The target is a DUF3575 domain-containing protein.

Target sequence: MKKIVILIAILGSSFAKAQQEVKADLFDALAYKTIEISYEYYIGDQSSVGASVLLNFEKRGAGFFVYNEHQMITPYFRHYFTASKNWNYFGEVFLGINTGEKEIKIDGKVIDYKDYTDGALGVAGGTKYISNGGFVIDIYAGLGRNMFSSSSPSVVPRVGVNLGYRF

Starting minibinder sequence: MSKLEELKMEYMTLMNQAFGKMAEHHAAPSEEIDDEIDAILKEQFEVMIQIIQQMIKEYEESN

A model of the two together, with the target as the first chain:
Amino acid sequence: MKKIVILIAILGSSFAKAQQEVKADLFDALAYKTIEISYEYYIGDQSSVGASVLLNFEKRGAGFFVYNEHQMITPYFRHYFTASKNWNYFGEVFLGINTGEKEIKIDGKVIDYKDYTDGALGVAGGTKYISNGGFVIDIYAGLGRNMFSSSSPSVVPRVGVNLGYRF
Amino acid sequence: MSKLEELKMEYMTLMNQAFGKMAEHHAAPSEEIDDEIDAILKEQFEVMIQIIQQMIKEYEESN
Repeated sequence: MKKIVILIAILGSSFAKAQQEVKADLFDALAYKTIEISYEYYIGDQSSVGASVLLNFEKRGAGFFVYNEHQMITPYFRHYFTASKNWNYFGEVFLGINTGEKEIKIDGKVIDYKDYTDGALGVAGGTKYISNGGFVIDIYAGLGRNMFSSSSPSVVPRVGVNLGYRF
Repeated sequence: MSKLEELKMEYMTLMNQAFGKMAEHHAAPSEEIDDEIDAILKEQFEVMIQIIQQMIKEYEESN
């Protein structure tokens, strides 16, 4: 409890100097079937925390570059390995709280679907460009492992091509 | 084409233009190239907002 309070106090005391970003990914393989919105808050010179919300409108039968997850909320932490003015590279650790459907098969035929909810712990890497006017392109790819449900996929992808704004 | 489809095509065109300029910037950074990228991304961001607004409008009209 004291460590959490100290962390909150440290983040609060840095707030006046911190930068923030809002970002959206309207693009996956088909560009129009999955949407992701993210918020990122810088907590140091080369570190940030954030959260993404992913909604997948492509249900069942779409396997090519389409998330199996219907919804995912992803708190994350990033470390930027470079501190260049416009273009930097980062690593990310994330927790993906995700939902979806598992196919129930007999003799290779789908006979039913079972809902699942799980949490995936994972890593990602990527690159971020920021223009002088504050617009952001943020590209990343990563994988997580679902940890709790026997009905969920073992692997959860985390991929994004985001357009956003830093303020 | 529908309004939404037109906006999505414009968004993707601007994204491709931005990626091209970002590759140029990566190879030879300059303020002139950054200004070009900034202008492209600003326009793309405006299109993104229009896409979201159009999606909300179409949802409201179907309900």

Every structure and outcome described here is a computed prediction, and no binding has been measured.

With the starting design as the reference, what does I51V do? The calculation strongly favors this mutant, and it becomes the reference. On the binder's second helix, Val51 touches target Leu26 just as the larger isoleucine does. Elsewhere, binder Met9 now reaches target Leu30, and binder His25 gains a hydrogen bond to target Trp87. The smaller side chain may let the helices settle more comfortably against the target.

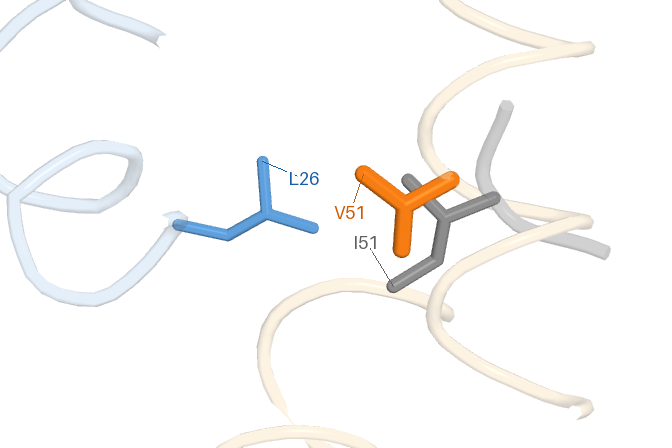
I51V beside target Leu26, with the old side chain in gray, the new one in orange and the target in blue. The close-ups each come from a single predicted structure, whose polar contacts are dashed; some don't hold up in repeat predictions, and the text doesn't count them.

How does Y11W/I37L fare? It is strongly disfavored, so the reference stays. On the binder's first helix, Trp11 keeps the tyrosine's contact with target Leu26 and adds target Ala29 and Leu30, while Leu37 on the second helix still meets target Tyr129. However, binder Met9, Phe19 and Met22 lose target Leu30, Ile139 and Tyr129, respectively. A local gain seems to cost packing elsewhere, though either change could be responsible.

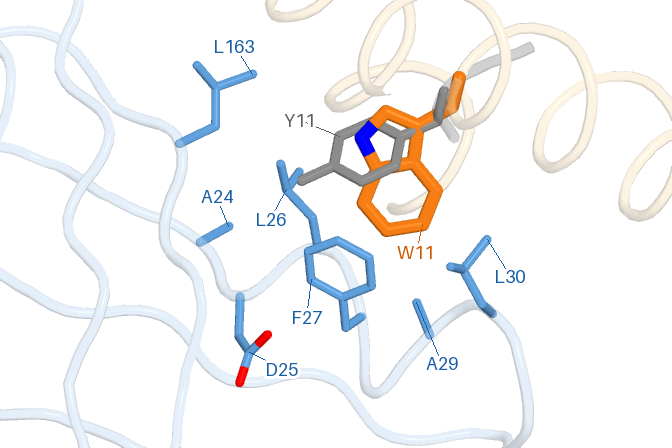
Y11W among target residues including Leu26, Ala29 and Leu30.

What happens with F19K/I37Y? The calculation strongly disfavors the pair. Binder Phe19, on the first helix, rests against target Ile139, whereas lysine finds no lasting partner, plausibly because its charge suits this nonpolar patch poorly. Binder Tyr37 still touches target Tyr129, but binder Met15 loses target Val161 and binder Met22 loses target Trp87. The bulkier ring at position 37 may share the blame.

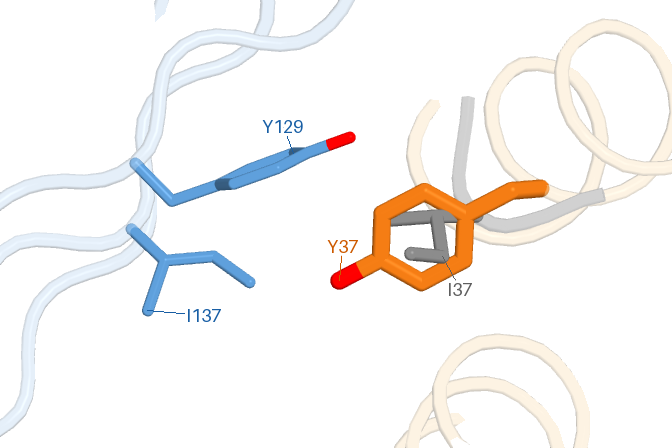
I37Y next to target Tyr129 and Ile137.

What is the effect of D38L? This mutant is strongly disfavored. Binder Asp38, on the second helix, hydrogen bonds to target Ser131 and to the backbone of target Gly133. With leucine there, the binder cannot be placed reliably on the target. A hydrocarbon side chain can make neither bond, which is a likely reason.

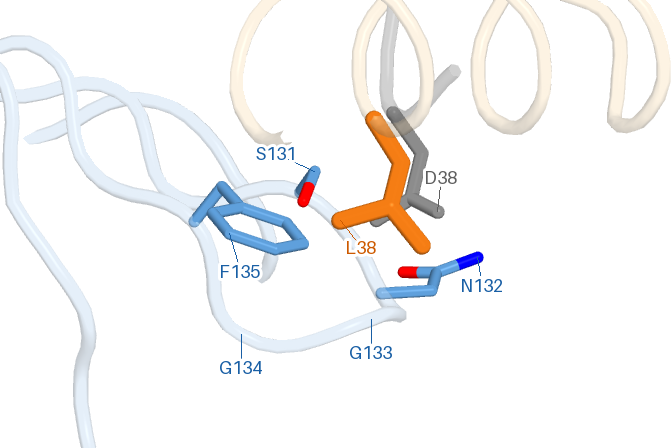
D38L overlaid on the reference pose, near target Ser131, Gly133 and Phe135.

How does D34N/L41M compare with the reference? It is disfavored. Both changes lie on the binder's second helix. Asn34 keeps the aspartate's hydrogen bonds to target Asn86 and Tyr129 but loses those to target Asn132. Met41 retains the leucine's contacts with target Phe135, Ile137 and Leu163 and adds target Val136. Binder His25 also loses its hold on target Asn86, Trp87 and Tyr129. A thinner polar network may explain the result, but the changes cannot be separated.

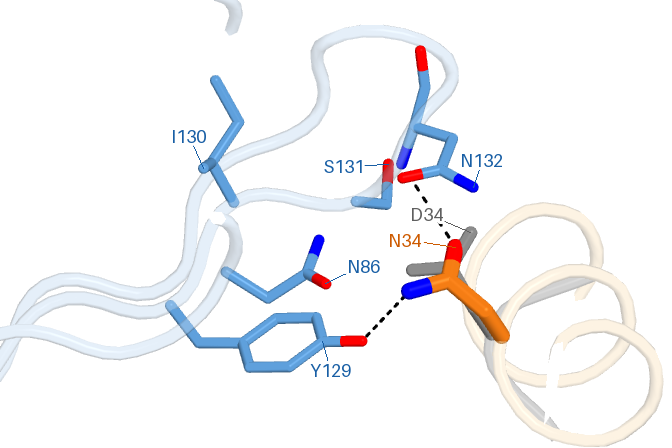
D34N with target Asn86, Tyr129, Ser131 and Asn132.

What does the calculation make of H25I/L41A? It strongly disfavors this mutant. Binder Ile25, on the first helix, touches target Trp87 and Tyr129 but cannot supply the histidine's hydrogen bond. Binder Ala41 reaches only target Phe135, giving up Ile137 and Leu163, and binder Phe45 loses target Tyr165. Both the missing bond and the reduced nonpolar packing could contribute.

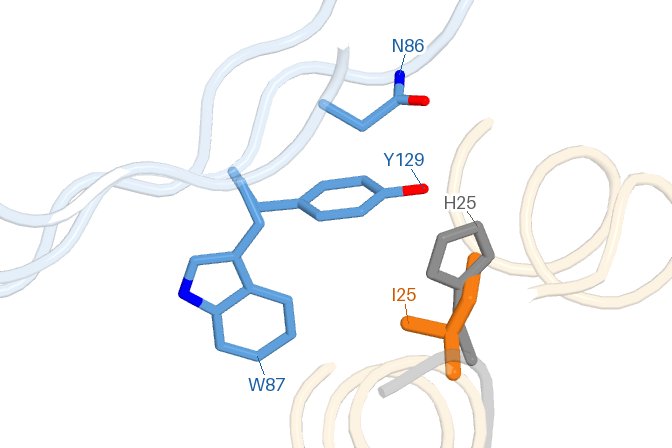
H25I facing target Asn86, Trp87 and Tyr129.

What follows from M15Q/H26L? The pair is favored and joins I51V in the reference. On the binder's first helix, Gln15 touches target Phe27, where methionine touches target Val161. Binder Leu26 lies against target Trp87, as the histidine does. Leucine may be a better nonpolar partner for the indole ring, or glutamine may sit more easily at its site, but neither change is tested alone.

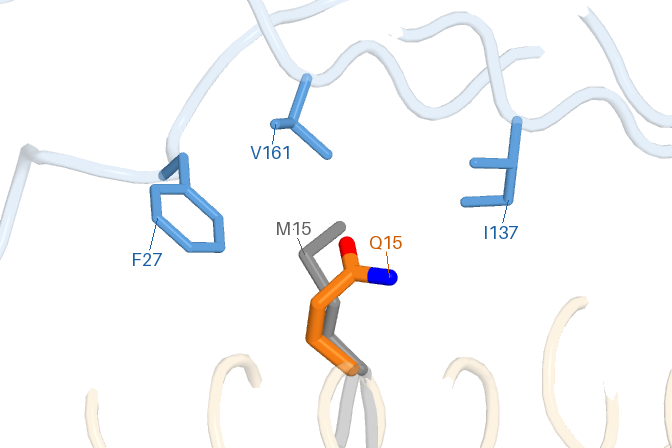
M15Q with target Phe27, Ile137 and Val161.

How is M48L judged? The calculation has no clear preference, and the reference keeps Met48. At this position on the binder's second helix, both side chains contact target Ala24, Leu26 and Leu163. The patch appears to accept either of these similarly sized nonpolar residues.

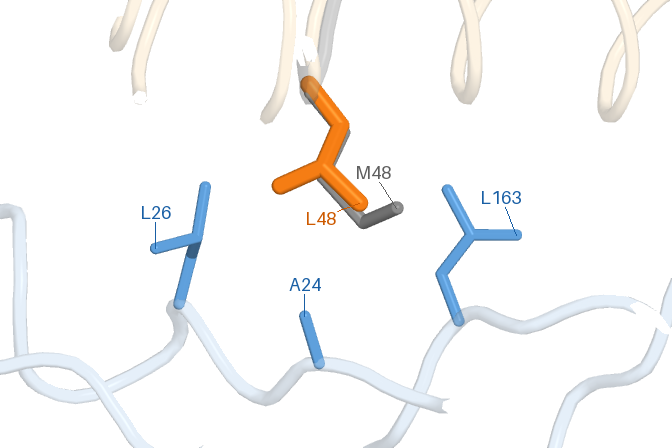
M48L against target Ala24, Leu26 and Leu163.

What does M12I do? It is neither favored nor disfavored, so it is not carried forward. Binder Met12, on the first helix, touches target Phe27 and Leu30, while the shorter, branched isoleucine reaches only Leu30. The contact with target Phe27 seems dispensable, perhaps because binder Gln15 also touches that ring.

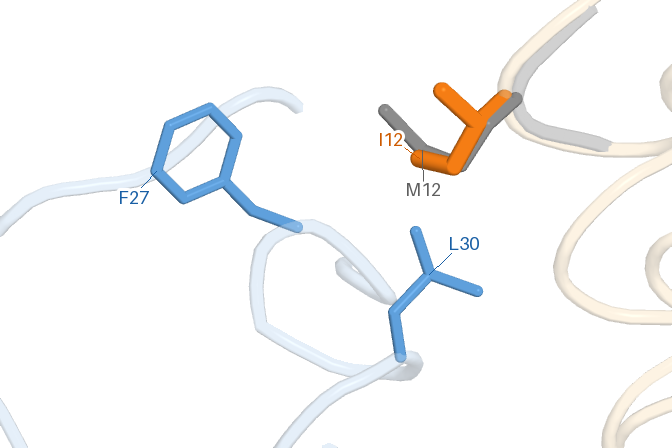
M12I near target Phe27 and Leu30.

Where does D38G stand? The calculation disfavors it. Binder Gly38 only grazes target Ser131 and Phe135, and the aspartate's hydrogen bonds to target Ser131 and Gly133 are gone. Glycine also tends to destabilize helices. Together with D38L, this suggests that the position benefits from a side chain able to hydrogen bond to the target's turn.

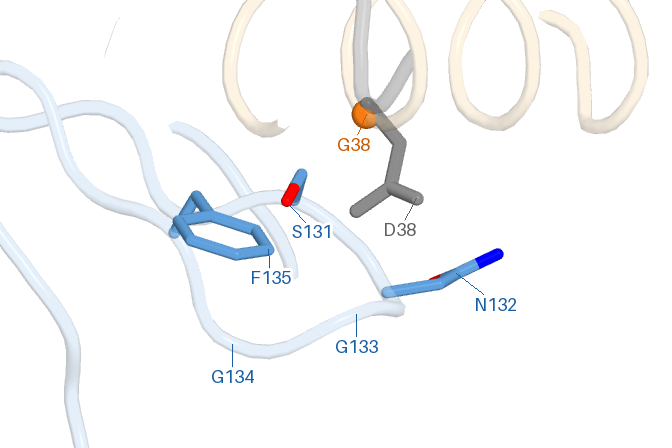
D38G alongside target Ser131, Gly133 and Phe135.

And what of D38N? This change is favored and enters the reference. Binder Asn38 preserves the aspartate's hydrogen bonds to target Ser131 and the Gly133 backbone. Elsewhere, binder Met12 loses target Leu30, and binder Glu31 and Asp34 lose hydrogen bonds to the side chain of target Asn132, so the contacts alone do not explain the gain. Possibly a neutral amide is less costly to bury than a carboxylate, while still offering the bonds that leucine and glycine cannot.

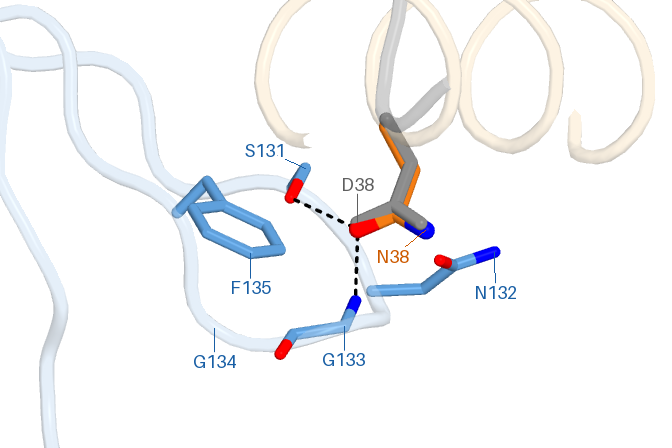
D38N at the target turn spanning Ser131 to Phe135.

How does K8I/Q44I turn out? It is strongly disfavored, leaving the reference as it is. Binder Lys8, on the first helix, has no persistent target contact, and binder Gln44, on the second, leans on target Leu163. The mutant yields no trustworthy arrangement of the complex, so its contacts cannot be read. Replacing polar, helix-friendly residues with beta-branched nonpolar ones may disturb the binder itself.

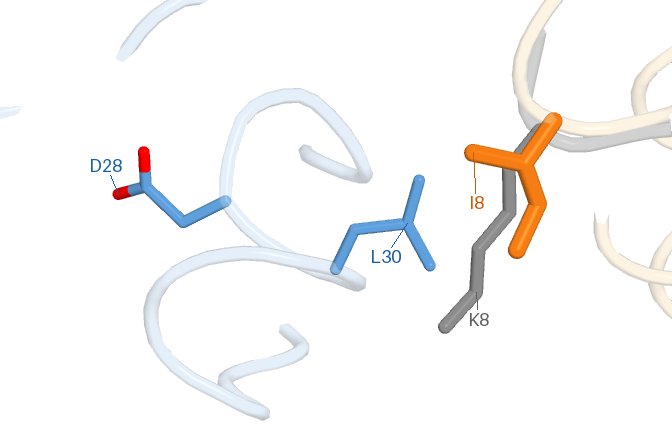
K8I near target Asp28 and Leu30.

What results from D34L/D35S? The calculation strongly disfavors this mutant. In the reference, binder Asp34 hydrogen bonds to target Asn86, Tyr129 and the Asn132 backbone, and its neighbor Asp35 also bonds to target Asn132. After the changes, the binder's position is uncertain. Leucine cannot make those side-chain bonds and serine has less reach than aspartate, so loss of this polar anchor is a reasonable inference.

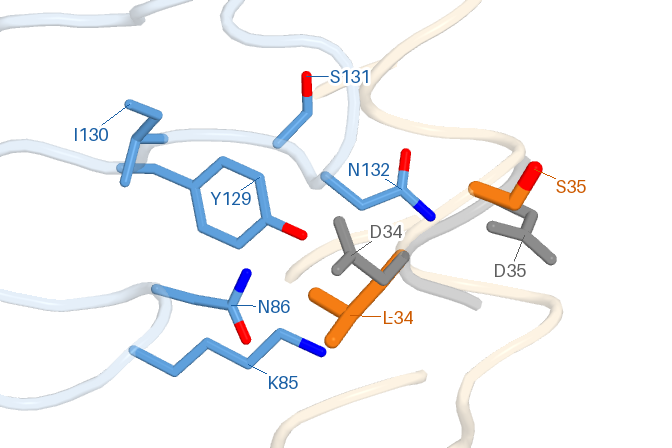
D34L/D35S overlaid on the reference pose, with target Asn86, Tyr129 and Asn132.

How does H25Q compare? It is disfavored. Binder His25 lies against target Asn86 and Tyr129 while hydrogen bonding to target Trp87. Glutamine trades all of that for a hydrogen bond to target Asn86, and binder Phe19 loses a contact with target Val161. Polarity alone seems insufficient here, since the histidine ring offers a flat packing surface as well.

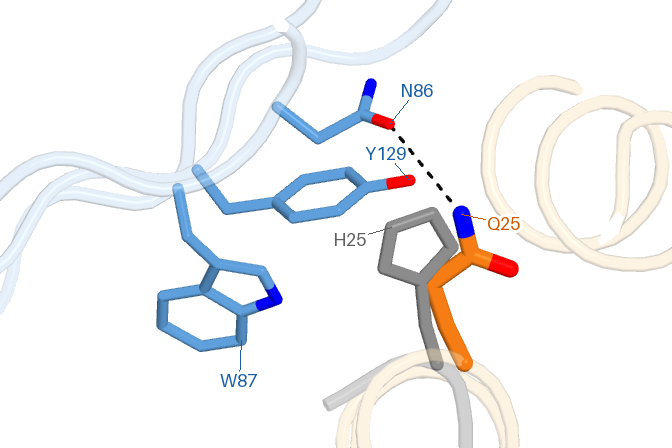
H25Q beside target Asn86, Trp87 and Tyr129.

What is the verdict on D34N/M55V? The pair is strongly disfavored. Binder Asn34 keeps the aspartate's hydrogen bonds and adds a bond to the side chain of target Asn132, though it no longer touches target Ser131. Binder Asp35 loses its bond to target Asn132 as binder Glu31 gains one. Position 55, late in the second helix, stays out of regular contact with either side chain. These shifts do not account for so large a drop. Both mutants containing D34N are disfavored, hinting that the charge matters, but each carries another change.

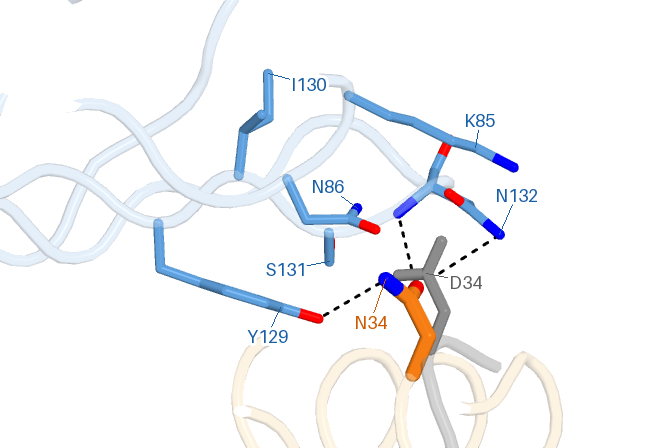
D34N among target Lys85, Asn86, Tyr129 and Asn132.

What comes of H25F/Q44V? The calculation strongly disfavors it and finds no dependable placement for the binder. Phenylalanine keeps a ring at binder position 25 but cannot reproduce the histidine's hydrogen bond to target Trp87. Valine is shorter than binder Gln44, which touches target Leu163, and is less suited to a helix. Either change could matter, and the result echoes K8I/Q44I, which also puts a beta-branched residue at position 44.

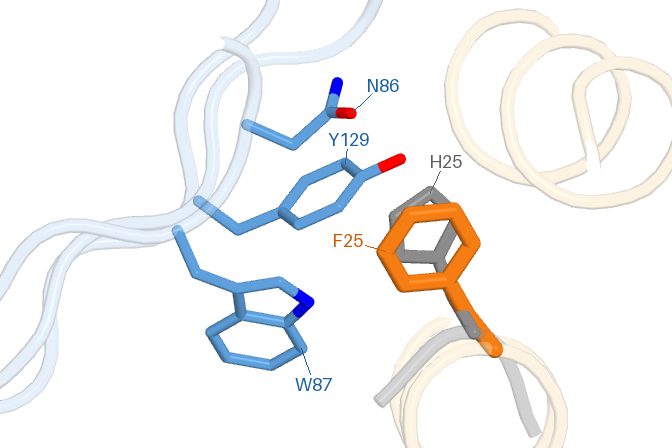
H25F overlaid on the reference pose, by target Asn86, Trp87 and Tyr129.

How does I37R fare? This mutant is strongly disfavored. Binder Ile37 presents a compact nonpolar surface to the ring of target Tyr129, and with arginine the modelled complex is too uncertain to interpret. A long, charged side chain probably fits poorly here and may disrupt the neighboring hydrogen bonds around binder Asp34.

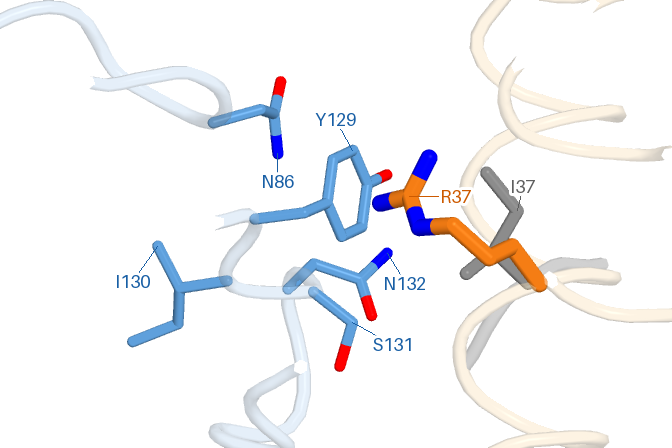
I37R overlaid on the reference pose, near target Asn86, Tyr129 and Asn132.

What is the effect of L41V? It is strongly disfavored by the calculation. Binder Val41 touches target Phe135, Ile137 and Leu163, just as leucine does, so the identity of its partners explains nothing. Valine may fill the space less completely, and it is a poorer helix former. The disfavored mutants carrying methionine or alanine here are consistent with a preference for leucine, although only this one isolates the position.

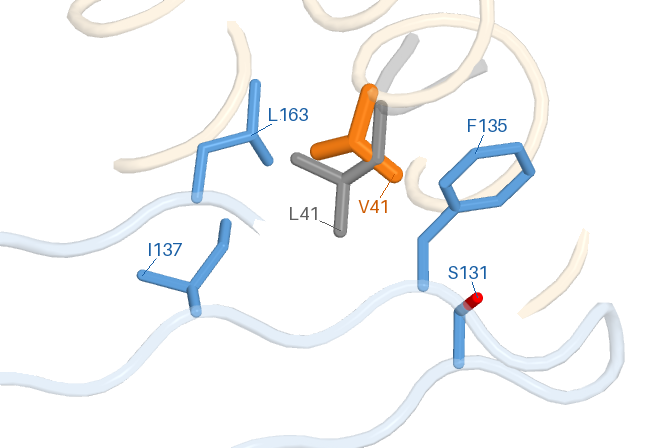
L41V against target Phe135, Ile137 and Leu163.

The best design of the series carries M15Q/H26L/D38N/I51V. The calculation strongly favors it over the start and predicts its interface with confidence.

Its sequence: MSKLEELKMEYMTLQNQAFGKMAEHLAAPSEEIDDEINAILKEQFEVMIQVIQQMIKEYEESN

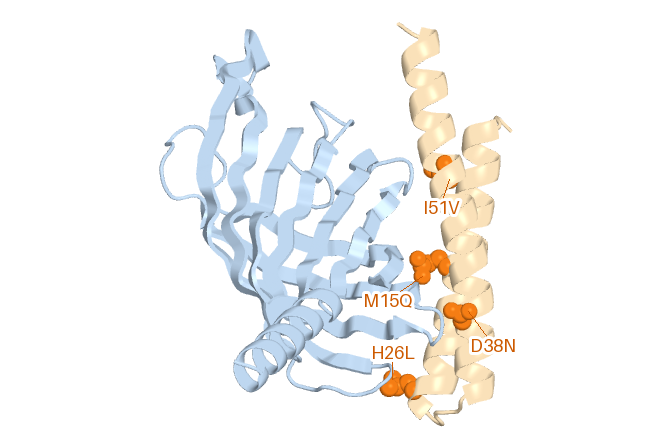
The whole final complex, with the target in pale blue, the binder in pale orange and the side chains that differ from the start as orange spheres.

For this target, the predictions favor a binder that lays nonpolar helical faces across the strands. Binder Leu41 sits against target Phe135, Ile137 and Leu163, with binder Ile37 on target Tyr129 and binder Phe19 on target Ile139 and Val161. Binder Met22 and Phe45 extend this surface, though neither is varied. Near target Leu26, valine is preferred to isoleucine at binder position 51, while methionine and leucine serve about equally at 48. Binder Gln15 and Leu26 are favored as a pair.

Around the target's loops, the predictions favor specific polar side chains: binder His25 to pack and to hydrogen bond with target Trp87, binder Asp34 to link target Asn86, Tyr129 and Asn132, and a neutral binder Asn38 to engage target Ser131 and Gly133. They argue against leucine or glycine at binder position 38, glutamine at 25, arginine at 37 and valine at 41. With less certainty, because the changes come in pairs, they also discourage replacing binder Asp34, or placing tryptophan at 11, lysine at 19 or a beta-branched residue at 44.